Biochemist: The target is a DUF2218 domain-containing protein: MRRSRVHHTGRPFARTQESPMPTSLGRATTDAAPRYAKQLASHFGRKIPSEATPDGGHRLTFQQTDVLLQPAADHLLIRVTAPDASALSSIREVVGSHLERFGQRNELSVTWDEPSDD

The starting minibinder is: SFVEMMRRMIKEGLAPPREILRMLADRLDEVQRRLDAGGLGRRERRRLEEERGILMVLLINNILDHDDQ

This is the structural model for those sequences.
């Protein structure tokens, strides 16, 4: 009889008591937010799978990083979550600069809020 | 350093973008493994976290600049 069906909860790997993953929120004023979000997600999607969200946005997950692109009528919201503050700063800079290149003709600019530990 | 070598290879076109991507991804996996293993001093953990940030920038730029290769 298999009374040993009691499942051991999986042990976490060596990660314990990690700080919350920091998050940064960026905004780009534009009336073409869905196009820019799709353009950025399409460039990533050749190498990194993207997931469409119900609100017409895109989510990219890679290397413990999460990038959410959420279009609205008058802006594109960009949320980046990363494993630490250094990675967050670097990733939001690269994502923002590429988005600004896509929108260069329309002077697209990304503004970032202060990072949070959420 | 690995980062300095990668920057030179990218700047001088010494390897195809797919090989650059693989080298960056492999190094990122190694750095993450060391961070996950624990037992690092505070200074060494910070150095690895900084290296990870730089490698992520190089990786993302390599993806976005050569998305059709």
């Amino acid at each position: 009889m298999r009374r040993s069906r009691v499942h051991h909860t999986g042990r976490p790997f060596a990660r314990t008591q990690e700080s919350p993953m920091p998050t940064s929120l960026g905004r780009a004023t534009t009336d073409a937010a869905p196009r820019y979000a799709k353009q950025l997600a399409s460039h990533f999607g050749r190498k990194i799978p993207s997931e469409a969200t119900p609100d017409g946005g895109h989510r990219l997950t890679f290397q413990q990083t999460d990038v959410l692109l959420q279009p609205a009528a008058d802006h594109l919201l960009i949320r980046v979550t990363a494993p630490d503050a250094s990675a967050l700063s670097s990733i939001r800079e690269v994502v923002g600069s590429h988005l600004e290149r896509f929108g260069q003709r329309n002077e697209l600019s990304v503004t970032w809020d202060e990072p949070s530990d959420d | 350093s690995f980062v300095e070598m990668m920057r030179r290879m990218i700047k001088e076109g010494l390897a195809p973008p797919r090989e650059i991507l693989r080298m960056l991804a492999d190094r990122l996996d190694e750095v993450q493994r060391r961070l996950d293993a624990g037992g690092l001093g505070r200074r060494e953990r910070r150095r690895l976290e900084e290296e990870r940030g730089i490698l992520m920038v190089l990786l993302i730029n390599n993806i976005l600049d050569h998305d059709d290769q």

All structures and binding outcomes here are computed, not measured.

Binder D67 hydrogen-bonds to target H43 and, through a backbone contact, to R46. Which way does D67E move binding?

Structural biologist: Neither way, by prediction. E67 forms a salt bridge with target R46 but leaves H43, probably an even trade. The starting design stays.

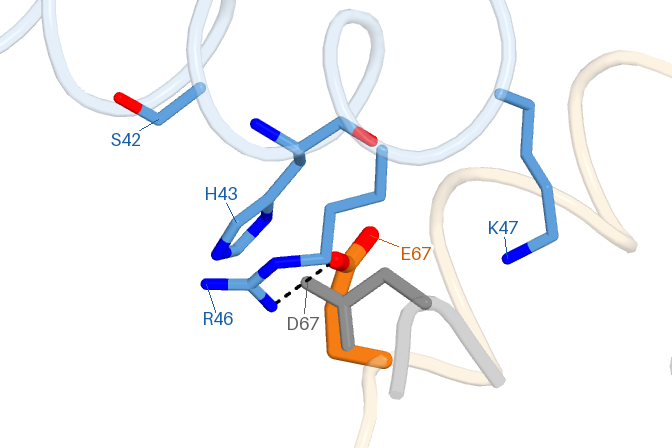
D67E near target H43 and R46, with the old side chain gray, the new one orange and target residues blue. In every panel, a dashed line is a polar contact in that particular model; the text goes by what most predictions agree on, which may be fewer bonds.

Biochemist: Binder L21 rests against target K47. True or false: with L21E, the binder no longer binds as well.

Structural biologist: False; it is predicted to bind better. E21 keeps that contact and adds a salt bridge, so pairing with the lysine's positive charge likely helps. This becomes the best design so far.

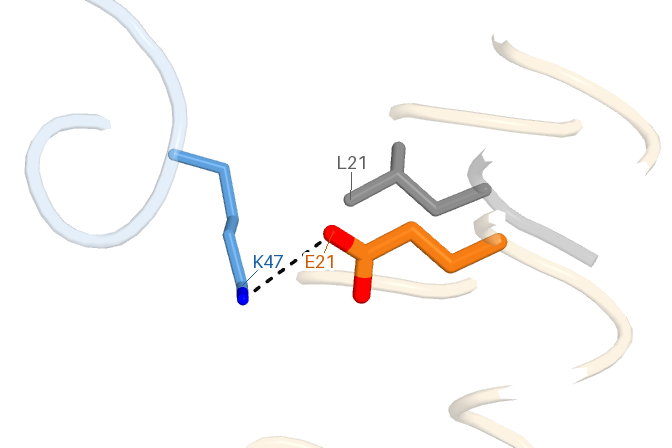
L21E beside target K47.

Biochemist: Binder I60 nestles among target F44, I48, F62 and V94. Would adding I60V mature affinity?

Structural biologist: No, it erodes predicted affinity, so I60 stays. The variant has no reliable modelled pose, but valine, one carbon smaller, may underfill this hydrophobic patch.

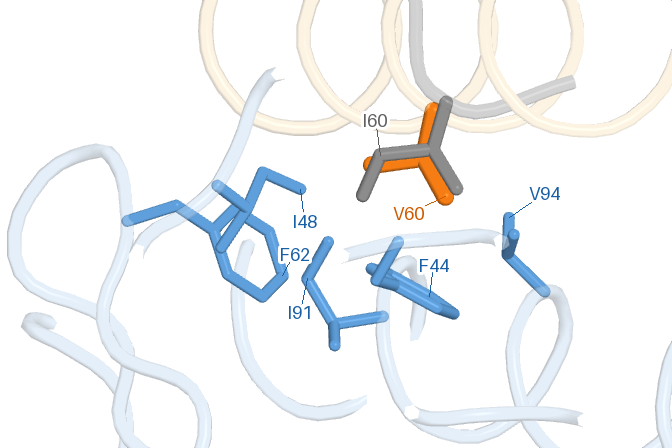
I60V among target F44, I48, F62 and V94.

Biochemist: Binder L59 leans on target F62. Tell me plainly whether L59Y helps or harms.

Structural biologist: It helps predicted binding greatly. Y59 meets the same phenylalanine, perhaps gaining from contact between aromatic rings, while binder V57 and I63 now reach target E93 and I48, respectively. The best design so far is L21E/L59Y.

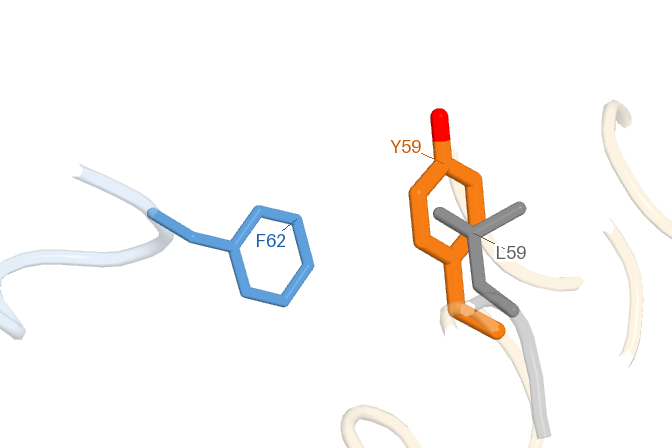
L59Y beside target F62.

Biochemist: Binder V57 touches target S90, E93 and V94, while binder I60 and L64 cover the patch around target F44. How does V57L/I60S/L64A alter the interaction?

Structural biologist: The predicted interaction is greatly diminished, and no dependable pose emerges. Shrinking two hydrophobic side chains is a plausible cause, though the three changes can't be separated.

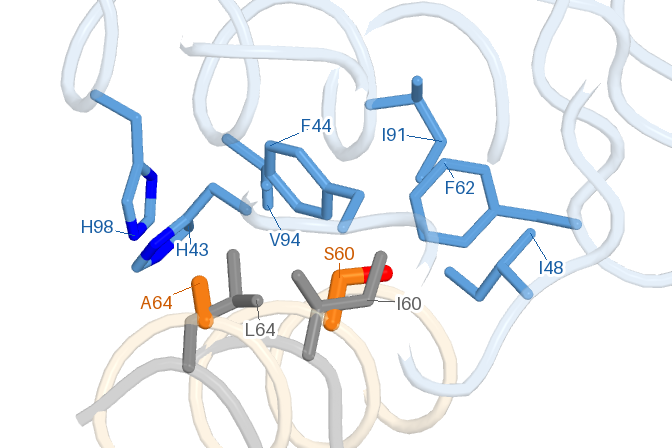
I60S and L64A near target H43, F44, F62 and H98.

Biochemist: Binder G53 makes a backbone hydrogen bond to target S90. Does G53Y make the association less stable?

Structural biologist: Yes, far less stable in the prediction. Y53 keeps the bond and contacts target S89, S90 and E93, but the binder shifts and its E21 loses the salt bridge to target K47. Glycine probably lets the helix lie closer.

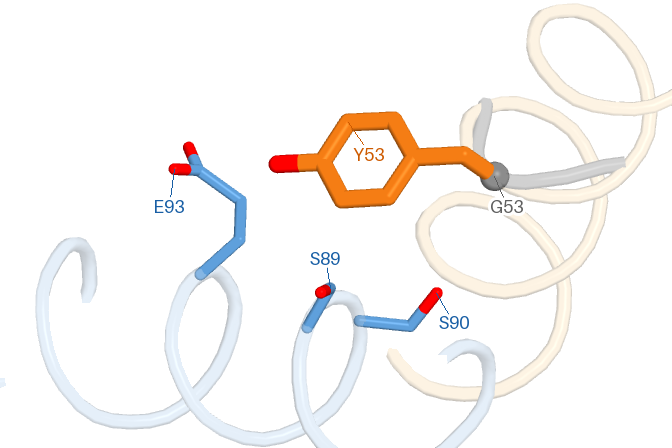
G53Y near target S89, S90 and E93, with the old binder overlaid on the new pose.

Biochemist: Binder R52 lies against target P83 and forms a salt bridge with D84. In which direction does R52K take binding?

Structural biologist: Predicted binding falls sharply. K52 only grazes target D84 and S86, and the binder shifts. Charge alone seems insufficient; arginine's reach and broad guanidinium group may both matter.

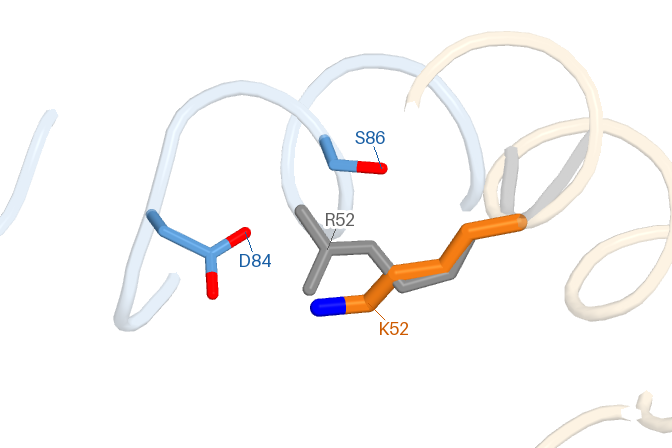
R52K near target D84 and S86, with the old binder overlaid on the new pose.

Biochemist: Binder Q32 brushes target Q63 and Q64, binder M56 contacts target F62, Q63, A87 and I91, and binder D67 now just skims target R46. True or false: Q32N/M56W/D67E binds less well than the best design so far.

Structural biologist: True, predicted binding is much weaker, with no trustworthy pose. D67E alone is neutral in the starting design, so crowding by tryptophan is my suspicion, though nothing isolates it.

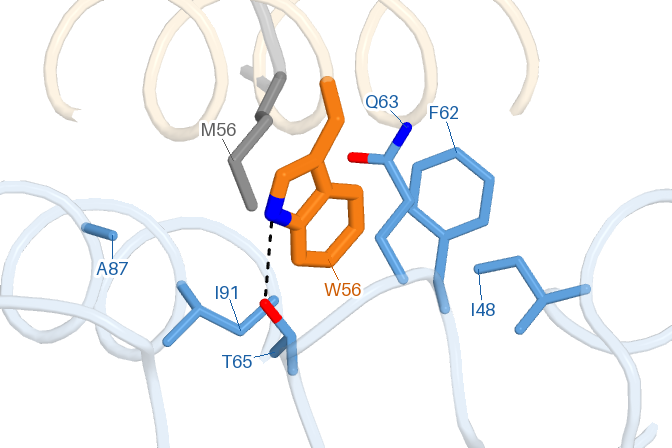
M56W among target F62, Q63, A87 and I91.

Biochemist: Binder A25 has no steady partner, I60 sits on target F44, F62 and V94, and binder D67 skims target R46. Would A25K/I60L/D67P count as affinity-maturing?

Structural biologist: Yes, computed affinity improves, and all three changes join the best design so far. K25 grazes target Q63, L60 adds target I48 to its contacts, and P67 makes a backbone hydrogen bond with target R46. Leucine may fit better and proline may steady the loop, but no single change can take the credit.

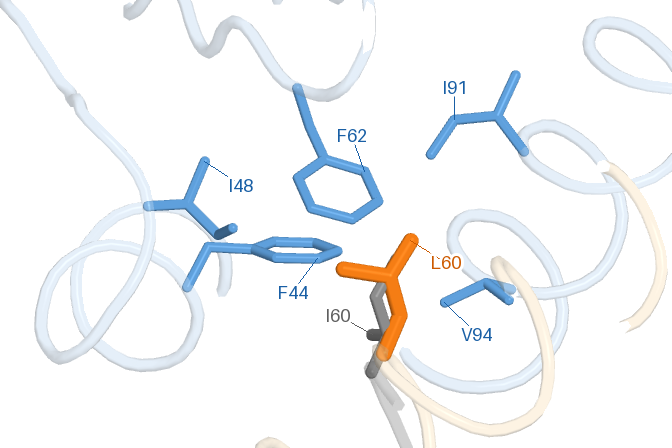
I60L among target F44, I48, F62 and V94.

Biochemist: Binder L64 touches target H43, F44 and H98. Does L64F help or harm?

Structural biologist: Neither, really, in the prediction, so L64 stays. F64 additionally reaches target L40 and F102, but binder I63 loses target I48, which may offset the gain.

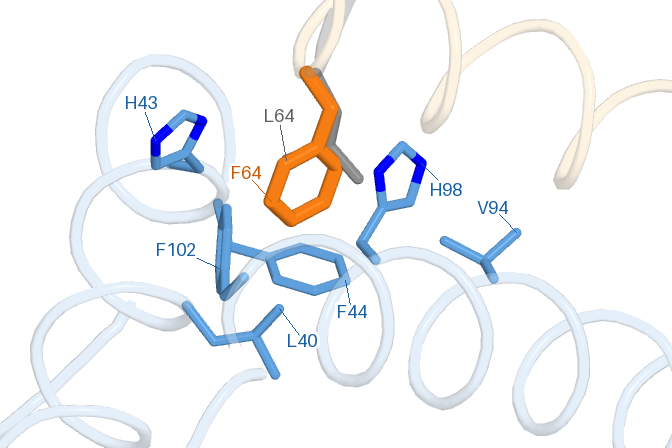
L64F among target L40, H43, F44, H98 and F102.

Biochemist: Binder V57 and L60 meet around target V94, and binder D65 pairs with target R101. What does V57M/L60Y/D65H do to the interaction?

Structural biologist: The modelled interaction is diminished. M57 keeps target E93 and V94, Y60 hydrogen-bonds to the backbone of target Q63, and H65 merely brushes target H98. The salt bridge is gone and binder Y59 leaves target F62; either loss could contribute.

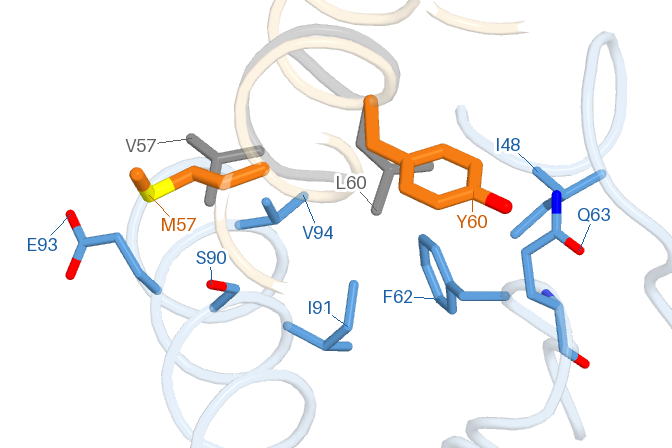
L60Y and V57M near target F62, Q63, E93 and V94.

Biochemist: Binder R52 pairs with target D84, V57 touches target S90, E93 and V94, and binder N61 hydrogen-bonds to target H98. Does R52I/V57L/N61I destabilize the association?

Structural biologist: Yes, it is predicted to be far less stable, and the binder can't be placed with confidence. Isoleucine can replace neither polar interaction, a likely cost, although V57L could share the blame.

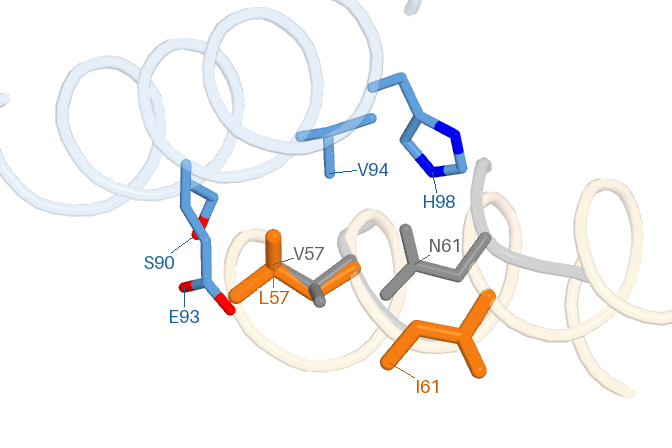
V57L and N61I near target S90, E93, V94 and H98, with the variant overlaid on the earlier design's pose.

Biochemist: Binder K25 and Q32 lightly touch target Q63, and binder G53 bonds to target S90. Which way does binding go with K25S/Q32Y/G53Q?

Structural biologist: Steeply downward, by prediction. S25 still grazes target Q63, and Y32 bonds to that residue's backbone and contacts target Q64 and P83. But Q53 lacks the hydrogen bond to target S90. Taken with G53Y, this suggests that replacing the glycine is costly.

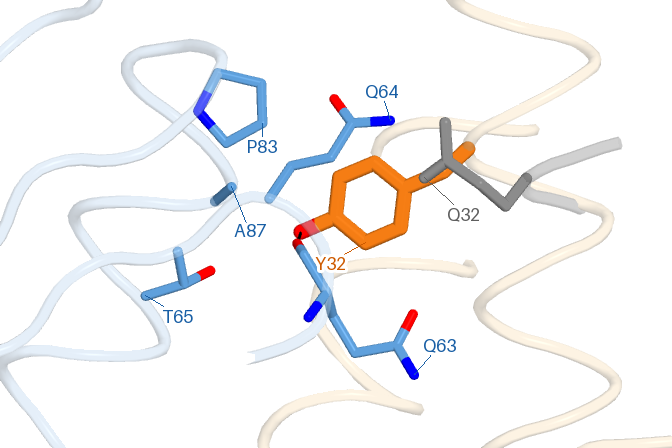
Q32Y near target Q63, Q64 and P83.

Biochemist: Binder K25 has only that light contact with target Q63. True or false: K25E weakens binding.

Structural biologist: False; it is expected to bind about as well, and K25 stays. E25 forms a salt bridge with target K47, but binder L60 and I63 lose target I48, and binder P67 loses its bond to target R46. These effects may cancel.

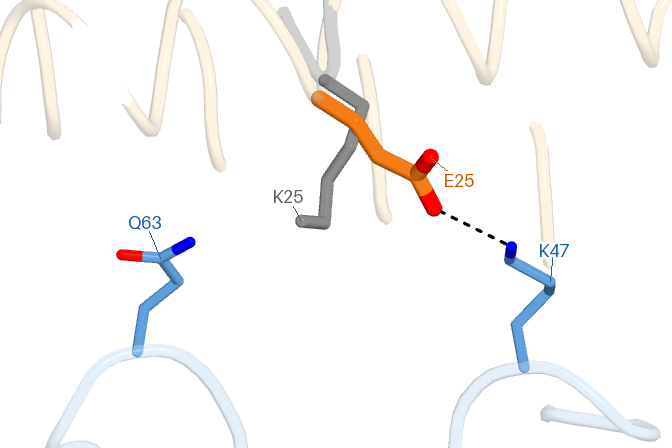
K25E near target K47 and Q63.

Biochemist: Binder R52 still engages target P83 and D84. Plainly, does R52Y help or harm?

Structural biologist: It harms predicted binding severely. Y52 scarcely reaches target Q63, the pose moves, and binder Y59 leaves target F62. As with lysine, losing arginine's salt bridge probably frees this end of the helix.

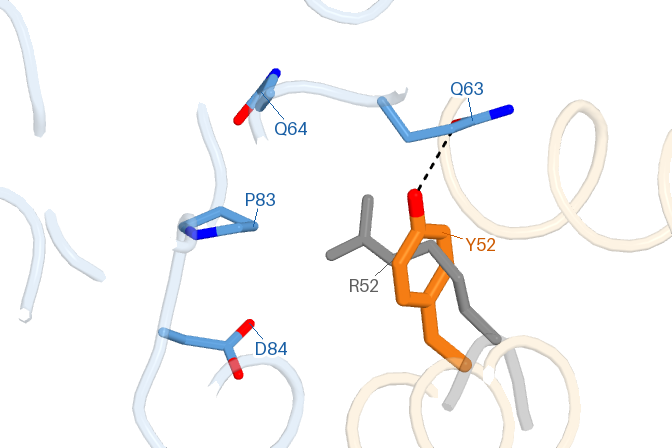
R52Y near target Q63, P83 and D84.

Biochemist: Binder D29 skims target Q63, R52 pairs with target D84, and binder L60 sits among target F44, I48, F62 and V94. How does D29S/R52V/L60W affect the interaction?

Structural biologist: The computed interaction is greatly diminished, with no reliable pose to explain why. Valine cannot form the salt bridge and tryptophan may be too bulky, but the individual effects are unresolved.

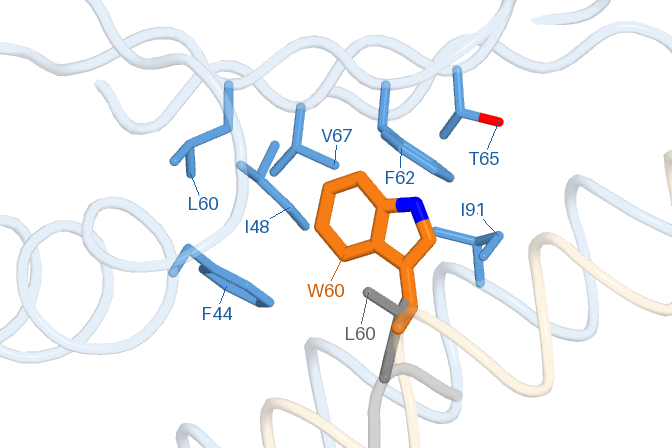
Binder L60W among target F44, I48, F62 and I91.

Biochemist: Which design is best overall?

Structural biologist: L21E/A25K/L59Y/I60L/D67P, which has a confidently modelled interface and is predicted to bind far better than the start: SFVEMMRRMIKEGLAPPREIERMLKDRLDEVQRRLDAGGLGRRERRRLEEERGILMVLYLNNILDHPDQ

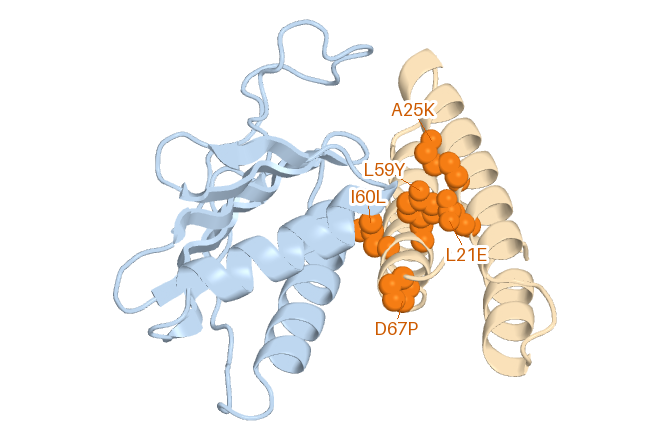
The whole final complex, with the target pale blue, the binder pale orange and side chains that differ from the start as orange spheres.

Biochemist: What does this target want from a binder?

Structural biologist: The predictions favor a hydrophobic face on the binder's third helix, made of M56, V57, Y59, L60, I63 and L64, laid across target F44, I48, F62 and V94. Tyrosine is preferred to leucine at binder position 59, leucine or isoleucine suits 60, and 64 accepts leucine or phenylalanine.

Around that core, they favor binder R52 facing target D84, binder G53 close against target S90, and E21 on the binder's second helix facing target K47. The best design also keeps binder N61 with target H98 and binder D65 with target R101, though neither is tested alone. Binder positions 25 and 67 seem more tolerant.

The predictions argue against replacing R52, even with lysine, adding bulk at 53, or shrinking 60. Large aromatics at 56 or 60 also look unfavorable, although that evidence comes only from combined changes.